Designing a nanobody against a bacterial core-binding domain

A proline set into a helix is the landmark of this site on a bacterial core-binding (CB) domain-containing protein. Glutamates follow it along the helix, and loops bearing aromatic and charged side chains lie nearby.

Target sequence: MKRFESFLAPLMEEFLTYRESQGYVLKNYKAKLQRFDDYLVENGKDSGLLDSAFFLEMRTNLKMEPVSVNITLSAVRNFFQFLVRRGYYQSNPFEMFHQ

The starting binder is a 113-residue nanobody: QVQLQESGGGLVQPGGSLRLSCAASGTNARLYNTGWYRQAPGKERELVASISRRGGTVYAESVEGRFTISRDNVKNTLYLQMNSLKPEDTAMYYCRDFDRDSWGQGTQVTVSS

Predicted complex (target, then binder):
């Protein structure tokens, strides 16, 4: 069974637990966060501030259809909104992606 | 199955320090994605600090720079070093194994002003 392994892994688990408590179906969200977690590990990110440049680069490096990339980034954006609301992150690095 | 046992809580004055321990035991006592939560009376349980399978850490803003999470893979024990304690740190502290969704019983930390 594949597990989250990046430095954000415990927070991804907490986020999914929160979404389940709100009645959301986890399967697709878990898969999108898994893509993000894999990307973090593959690119050697094990701590620190993820900035807008990192996410712009990730958008370019994800090898999937544009709609699928946008869905993945949307899931990641929601995850960081959760982290900021809970005080686990100072700012949402997705602020430059106005939608 | 894993059983988690917290210890090291107590009463301390503002500015003081405590070190919490969370010892894992059972058939598979290895700790990976783990963390510390706290719950003050009348409040929701909140994540204080986490350490991932690969050793990466995250801290709540309220404890950043004052608390340090660490894990001893030989002893299967999770630690929380708490320095510069404030009255608002008063809470029951719980350790959690995220992979098995397991919790300890909690240890009380009280910082009196």
């Amino acid at each position: 069974m594949k597990r989250f392994e990046s430095f954000l892994a415990p927070l991804m688990e907490e986020f999914l637990t929160y979404r389940e408590s709100q009645g959301y179906v986890l399967k697709n969200y878990k898969a999108k966060l898994q893509r993000f977690d894999d990307y973090l590990v593959e690119n050697g990110k094990d701590s620190g501030l993820l900035d807008s440049a990192f996410f712009l680069e990730m958008r370019t490096n994800l090898k999937m259809e544009p709609v699928s990339v946008n869905i993945t980034l949307s899931a990641v954006r929601n995850f960081f909104q959760f982290l900021v609301r809970r005080g686990y992150y100072q700012s949402n690095p997705f602020e430059m992606f106005h939608q | 199955q894993v059983q988690l046992q917290e210890s090291g809580g107590g009463l301390v004055q503002p500015g003081g320090s405590l070190r919490l321990s969370c010892a894992a035991s059972g058939t598979n006592a290895r700790l990976y994605n783990t963390g510390w939560y706290r719950q003050a009376p009348g409040k929701e349980r909140e994540l204080v600090a986490s350490i991932s399978r690969r050793g990466g850490t995250v801290y709540a803003e309220s404890v950043e720079g004052r608390f340090t999470i660490s894990r001893d893979n030989v002893k299967n024990t999770l630690y929380l070093q708490m320095n510069s304690l404030k009255p608002e740190d008063t809470a029951m502290y719980y350790c959690r194994d995220f992979d098995r969704d397991s919790w300890g019983q909690g240890t009380q930390v009280t910082v009196s002003s």

All structures and binding changes described here come from a computational model, not from experiment. Residues are numbered sequentially along each chain, without an antibody numbering scheme.

At the start, the binder's S50 and F98 rest against that proline, target P10. Its CDR2 loop lies along target E5, S6 and F7, and its framework reaches target L11, E14 and Y88. Every mutation is in the binder, and each trial is compared with the parent, the best design up to that point.

Trial 1. What does D99->T do in CDR3? Result: predicted binding is stronger. The aspartate only grazes target R3, whereas threonine hydrogen-bonds to target E13 through both backbone and side chain. A neutral hydroxyl plausibly suits this glutamate better than another negative charge does. Binder N33 also gains contacts with target A9 and E13, while binder L47 and A60 lose their hold around target L11 and Y88. The variant becomes the parent.

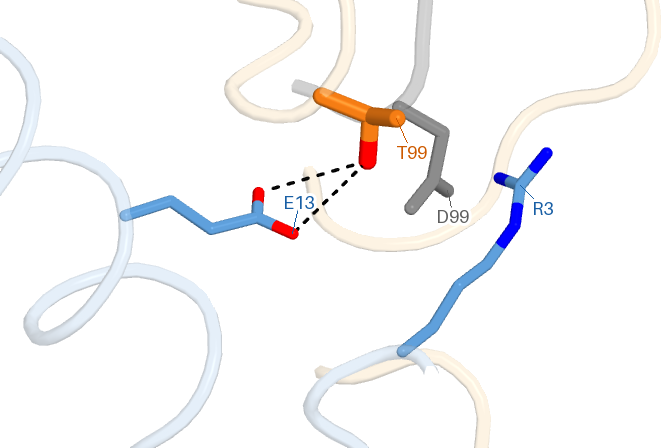
D99->T near target R3 and E13, with the old side chain in gray, the new one in orange and target residues in blue. Throughout, dashed lines are the polar contacts of just the one model drawn; the description keeps to bonds found in a majority of the models.

Trial 2. How does N33->H fare in CDR1? Result: predicted binding is much weaker. The asparagine hydrogen-bonds to the backbone of target F4 and to E13, and fits against A9 and P10. With histidine, the model cannot place the binder reliably. The ring may be too bulky, or may present its polar atoms at the wrong angles.

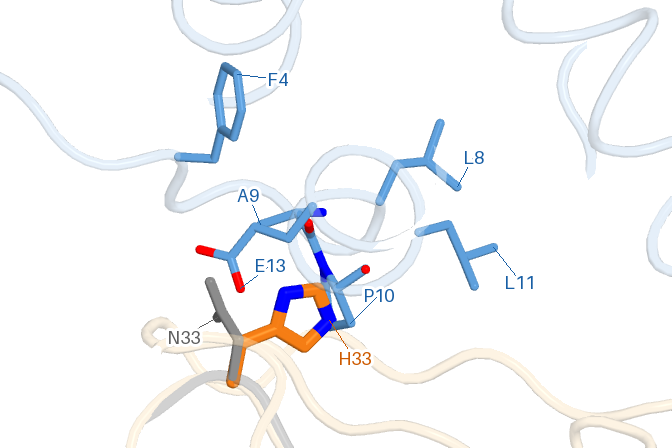
N33->H overlaid on the parent's pose, with target F4, A9, P10 and E13.

Trial 3. What follows from G56->R in CDR2? Result: the variant ranks far lower. Glycine makes only glancing contact with target F7 and D46, and arginine yields no dependable model of the complex. Pairing with D46 might seem attractive, but the loop may need glycine's small size or backbone freedom.

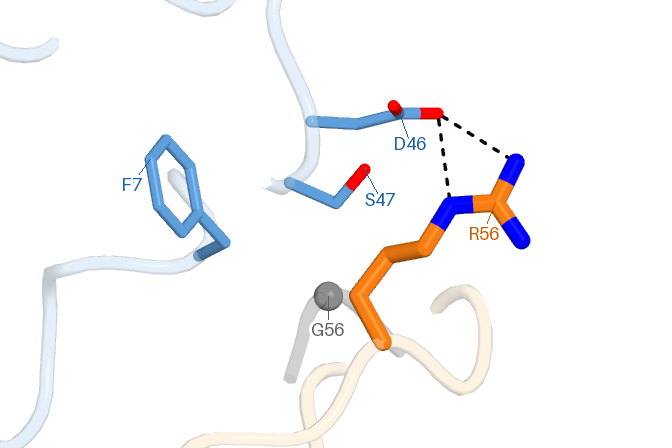
G56->R beside target F7, D46 and S47.

Trial 4. Does T34->Y in CDR1 make a difference? Result: it is predicted to impair binding. Both side chains scarcely reach target P10, so the ring adds no useful contact. Elsewhere, a backbone hydrogen bond between binder T57 and target D46 disappears, which suggests an indirect effect on how the binder sits.

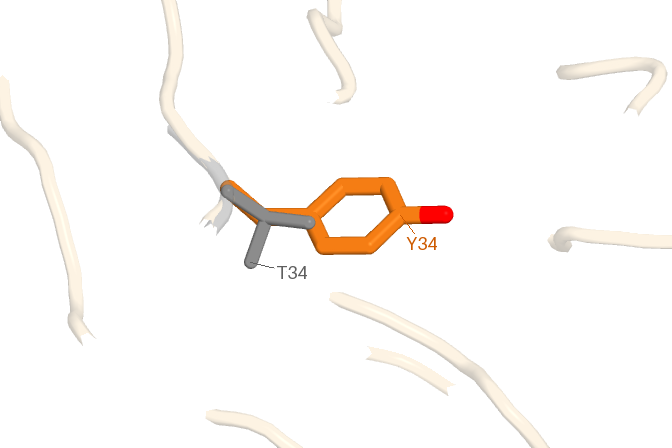
T34->Y, with no target residue near enough to be drawn.

Trial 5. What happens with F98->W in CDR3? Result: the mutation is predicted to weaken binding greatly. Phenylalanine lies against target P10, E13 and E14, while the tryptophan variant has no trustworthy docked structure. The larger ring system probably needs more room than this face of the helix offers.

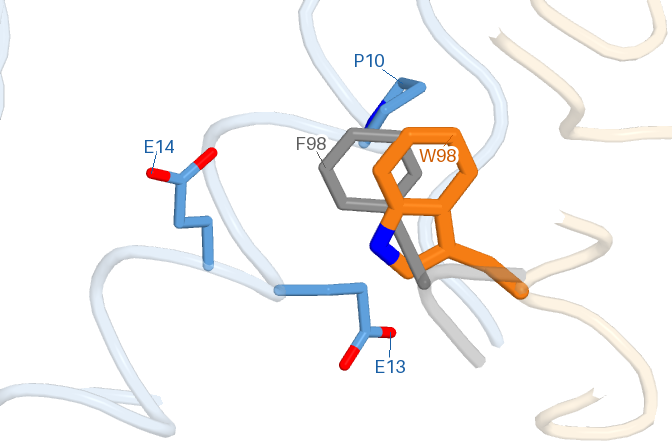
F98->W with target P10, E13 and E14.

Trial 6. How do R54->S and G56->D act together in CDR2? Result: the pair ranks far lower. The arginine forms a salt bridge with target E5 and lies against E5 and V41; once both positions change, the binder's placement is uncertain. Serine probably cannot reach as far, and aspartate could bring a negative charge near target D46, but neither mutation can be blamed separately.

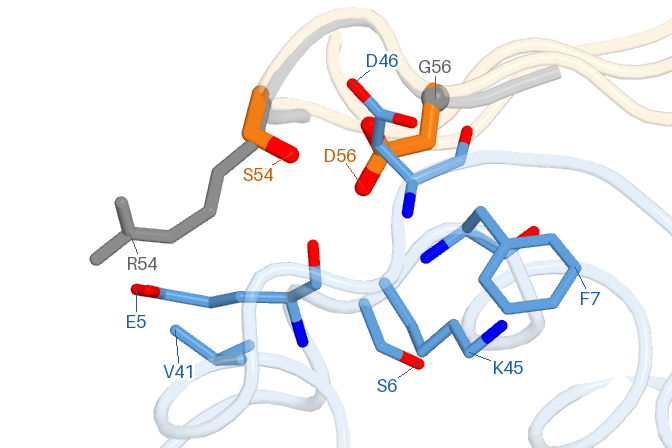
R54->S and G56->D overlaid on the parent's pose, with target E5, F7, V41 and D46.

Trial 7. And what of R54->V on its own? Result: predicted binding is weaker. Valine only brushes target E5, giving up both the salt bridge and the contact with V41. Binder S52 also stops pressing on target F7. Valine seems too short to fill the space that arginine occupies.

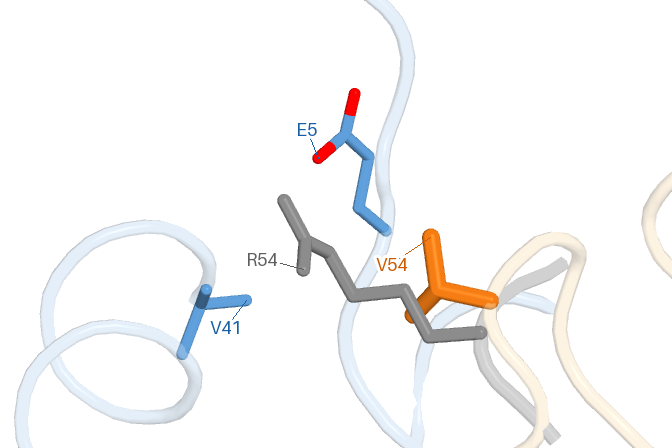
R54->V with target E5 and V41.

Trial 8. What comes of combining S52->F and R54->M in CDR2? Result: they are predicted to impair binding severely. In the parent, S52 hydrogen-bonds to the backbone of target S6 and nestles against F7 and P10, while R54 pairs with target E5. The variant gives no reliable arrangement to inspect. Crowding by phenylalanine is a reasonable guess, though methionine may contribute.

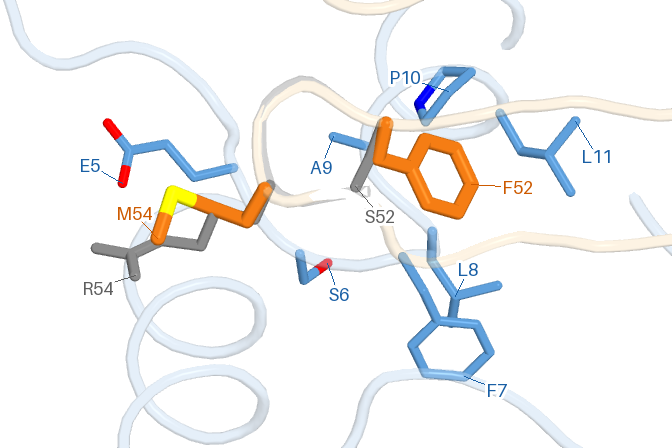
S52->F and R54->M overlaid on the parent's pose, with target E5, S6, F7 and P10.

Trial 9. Where does F98->T in CDR3 leave the design? Result: it ranks higher. Threonine keeps the contact with target P10 and replaces the ring's packing on E13 and E14 with a hydrogen bond to E13. Binder S52 loses its packing on target F7 and P10. Taken with the tryptophan trial, this suggests that a small polar residue suits the acidic helix better than an aromatic one. The mutation joins T99 in the parent.

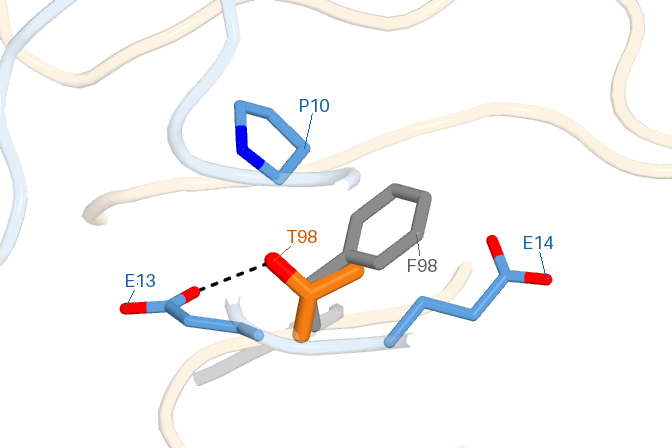
F98->T with target P10, E13 and E14.

Trial 10. What is the effect of N33->S in CDR1? Result: the design ranks far lower. Asparagine links the backbone of target F4 to E13, and with serine the model finds no convincing fit. A short hydroxyl side chain presumably cannot span both partners, so excess bulk cannot be the only problem at this position.

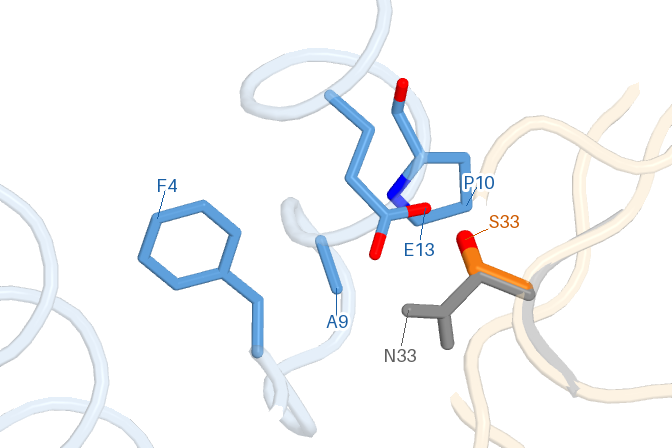
N33->S overlaid on the parent's pose, with target F4, A9, P10 and E13.

Trial 11. How does N33->F compare with the parent? Result: predicted binding is much weaker. Phenylalanine has no side-chain group to reproduce asparagine's hydrogen bonds to target F4 and E13, and the complex cannot be modelled with confidence. The position appears to depend on both the length and the polarity of the amide.

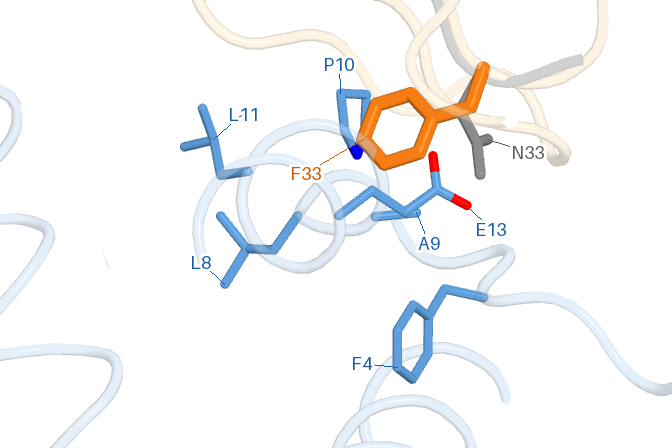
N33->F overlaid on the parent's pose, with target F4, A9, P10 and E13.

Trial 12. What do R54->H and G56->F do to CDR2? Result: together they are predicted to weaken binding sharply. The parent has arginine against target E5 and V41 and glycine just within reach of F7 and D46; the variant's position remains unresolved. Replacing G56 is the thread shared with trials 3 and 6, although histidine's part is not separated here.

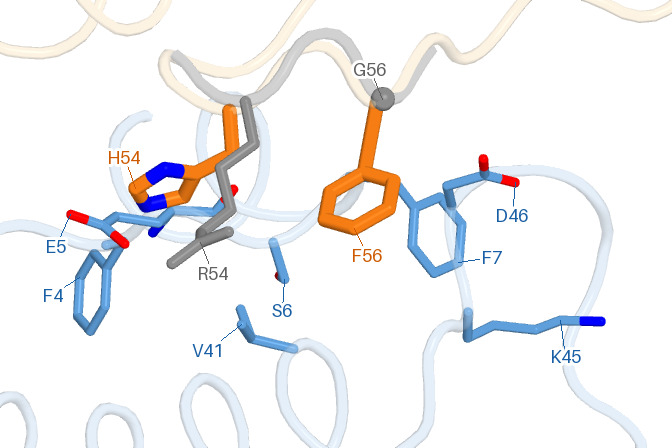
R54->H and G56->F overlaid on the parent's pose, with target E5, F7, V41 and D46.

Trial 13. How does the CDR2 pair R54->I and V58->F fare? Result: it is predicted to improve binding. Isoleucine gives up the salt bridge but, unlike valine, still packs against target E5 and V41. At position 58, valine's contacts with target F7 and L11 give way to a ring lying on L11, L49 and Y88, a hydrophobic patch well suited to it. Binder L47 regains its contact with target L11 and its backbone hydrogen bond to Y88, while binder N33 slips off target A9. This trial alone cannot divide the credit, and both mutations pass into the parent.

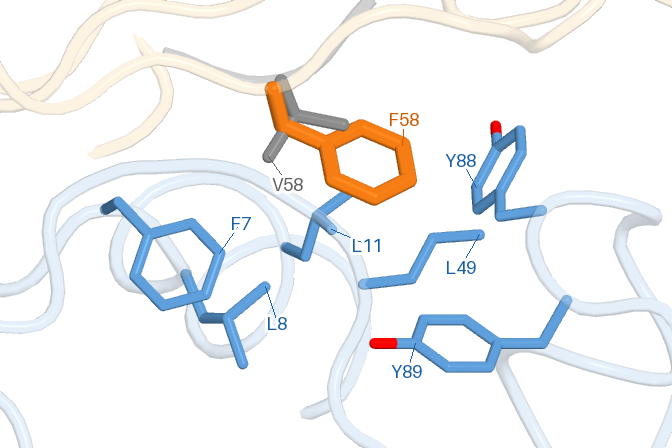
V58->F with target F7, L11, L49 and Y88.

Trial 14. What does N33->S do in this new parent? Result: predicted binding is far weaker. Asparagine still bonds to the backbone of target F4 and to E13, and serine again leaves the docking in doubt. The revised CDR2 does not appear to relieve the dependence on N33.

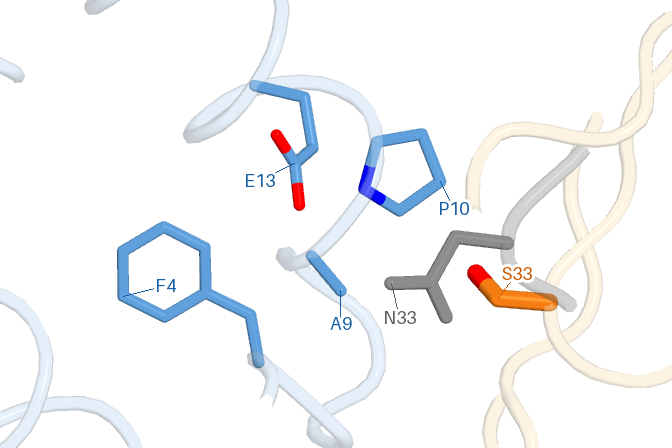
N33->S with target F4, A9, P10 and E13.

Trial 15. Does D101->N in CDR3 matter? Result: predicted binding is essentially unchanged. Either residue only skims target T17, so the charge at this edge of the interface seems unimportant. The parent keeps D101.

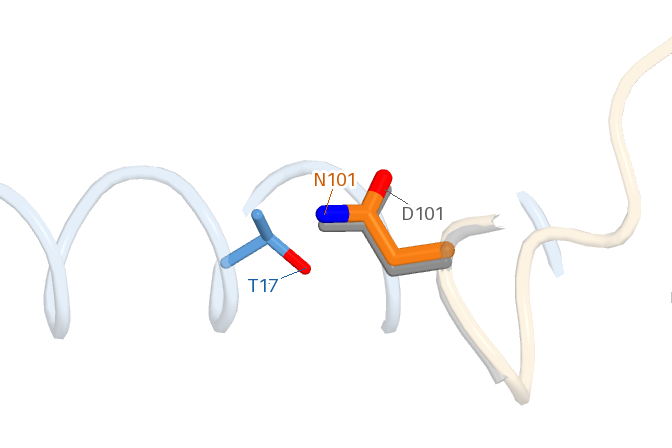
D101->N beside target T17.

Trial 16. What happens when I54->R restores the original CDR2 residue? Result: the variant ranks about level with the parent. Arginine packs on target E5 and V41 as isoleucine does, and restores the salt bridge with no evident gain. Reach therefore seems to matter more than charge here, and F58 is the likely source of the improvement in trial 13. The parent keeps I54.

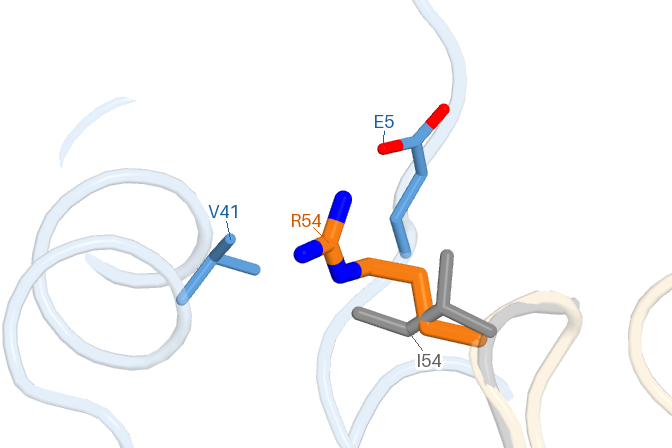
I54->R with target E5 and V41.

Trial 17. What does S52->G bring to CDR2? Result: there is little change in predicted binding. Serine's hydrogen bonds to the backbone of target E5 and S6 vanish, as do the contact of binder Y32 with target R3 and the bond from binder L47 to target Y88. In possible compensation, binder R96 forms a salt bridge with target E14, and binder N33 and R53 settle against target A9 and E5, respectively. S52 stays.

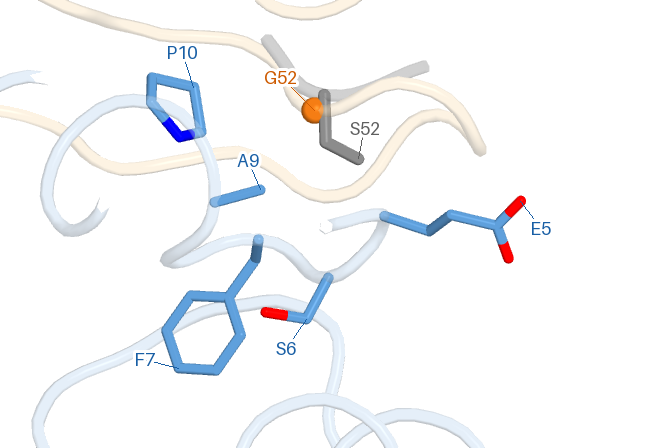
S52->G with target E5, S6, F7 and P10.

Trial 18. How does Y32->D play out in CDR1? Result: the ranking is about the same. Tyrosine's packing on target R3 becomes a salt bridge. Binder R53 gains packing on target E5 but also comes close to the like charge of R3, so gains and costs may cancel. Y32 is retained.

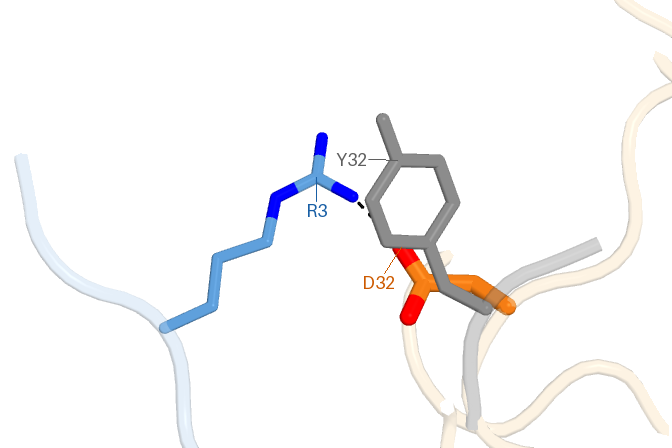
Y32->D beside target R3.

Trial 19. What is the effect of R53->Q in CDR2? Result: predicted binding holds roughly steady. Glutamine trades the salt bridge with target E5 for a hydrogen bond and packing against the same residue. A neutral polar partner appears to serve as well as a charged one, and the parent keeps R53.

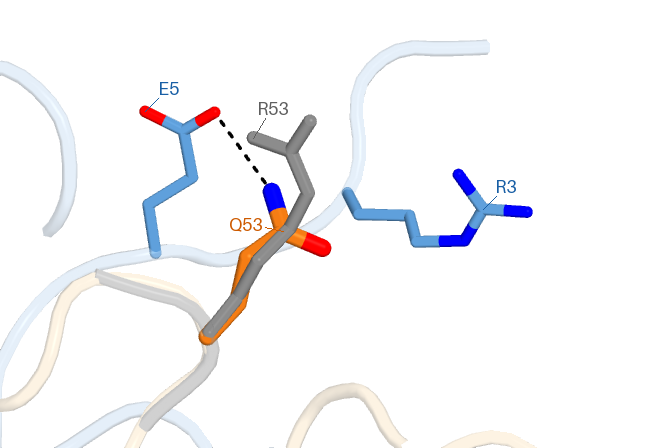
R53->Q with target R3 and E5.

The best design is the one from trial 13, carrying R54->I, V58->F, F98->T and D99->T. It ranks far higher than the starting nanobody, and its interface is predicted with confidence.

Final sequence: QVQLQESGGGLVQPGGSLRLSCAASGTNARLYNTGWYRQAPGKERELVASISRIGGTFYAESVEGRFTISRDNVKNTLYLQMNSLKPEDTAMYYCRDTTRDSWGQGTQVTVSS

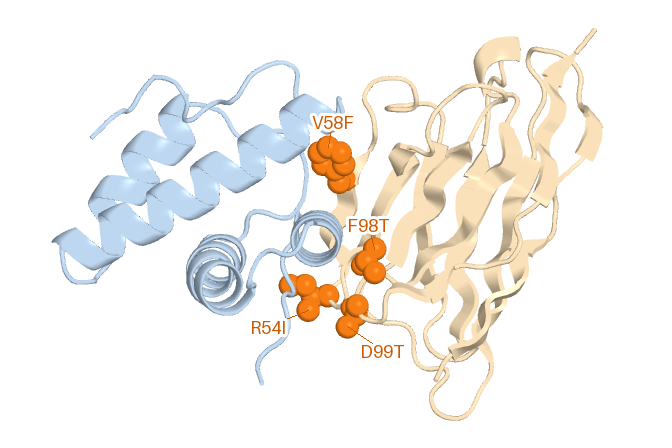
The whole final complex, with the target in pale blue, the binder in pale orange and the side chains that differ from the start as orange spheres.

What does this target want from a binder? Above all, the predictions favor well-fitted hydrogen-bond donors around target E13. Binder N33 connects that glutamate to the backbone of target F4, and threonines at binder positions 98 and 99 add further bonds to it. Aromatic bulk is favored at binder position 58, over target L11, L49 and Y88. Position 54 needs enough reach to meet target E5 and V41, which isoleucine or arginine supplies. Binder Y37, L47, S50 and T57 also contribute to the modelled interface, though none is varied here.

The predictions are fairly indifferent to the charge changes tried at binder positions 32, 53 and 101, and they accept serine or glycine at 52. They argue against replacing N33 or G56, shortening position 54 to valine, and putting tyrosine at 34 or tryptophan at 98. A large ring at 52 is also suspect, although it appears only alongside another mutation.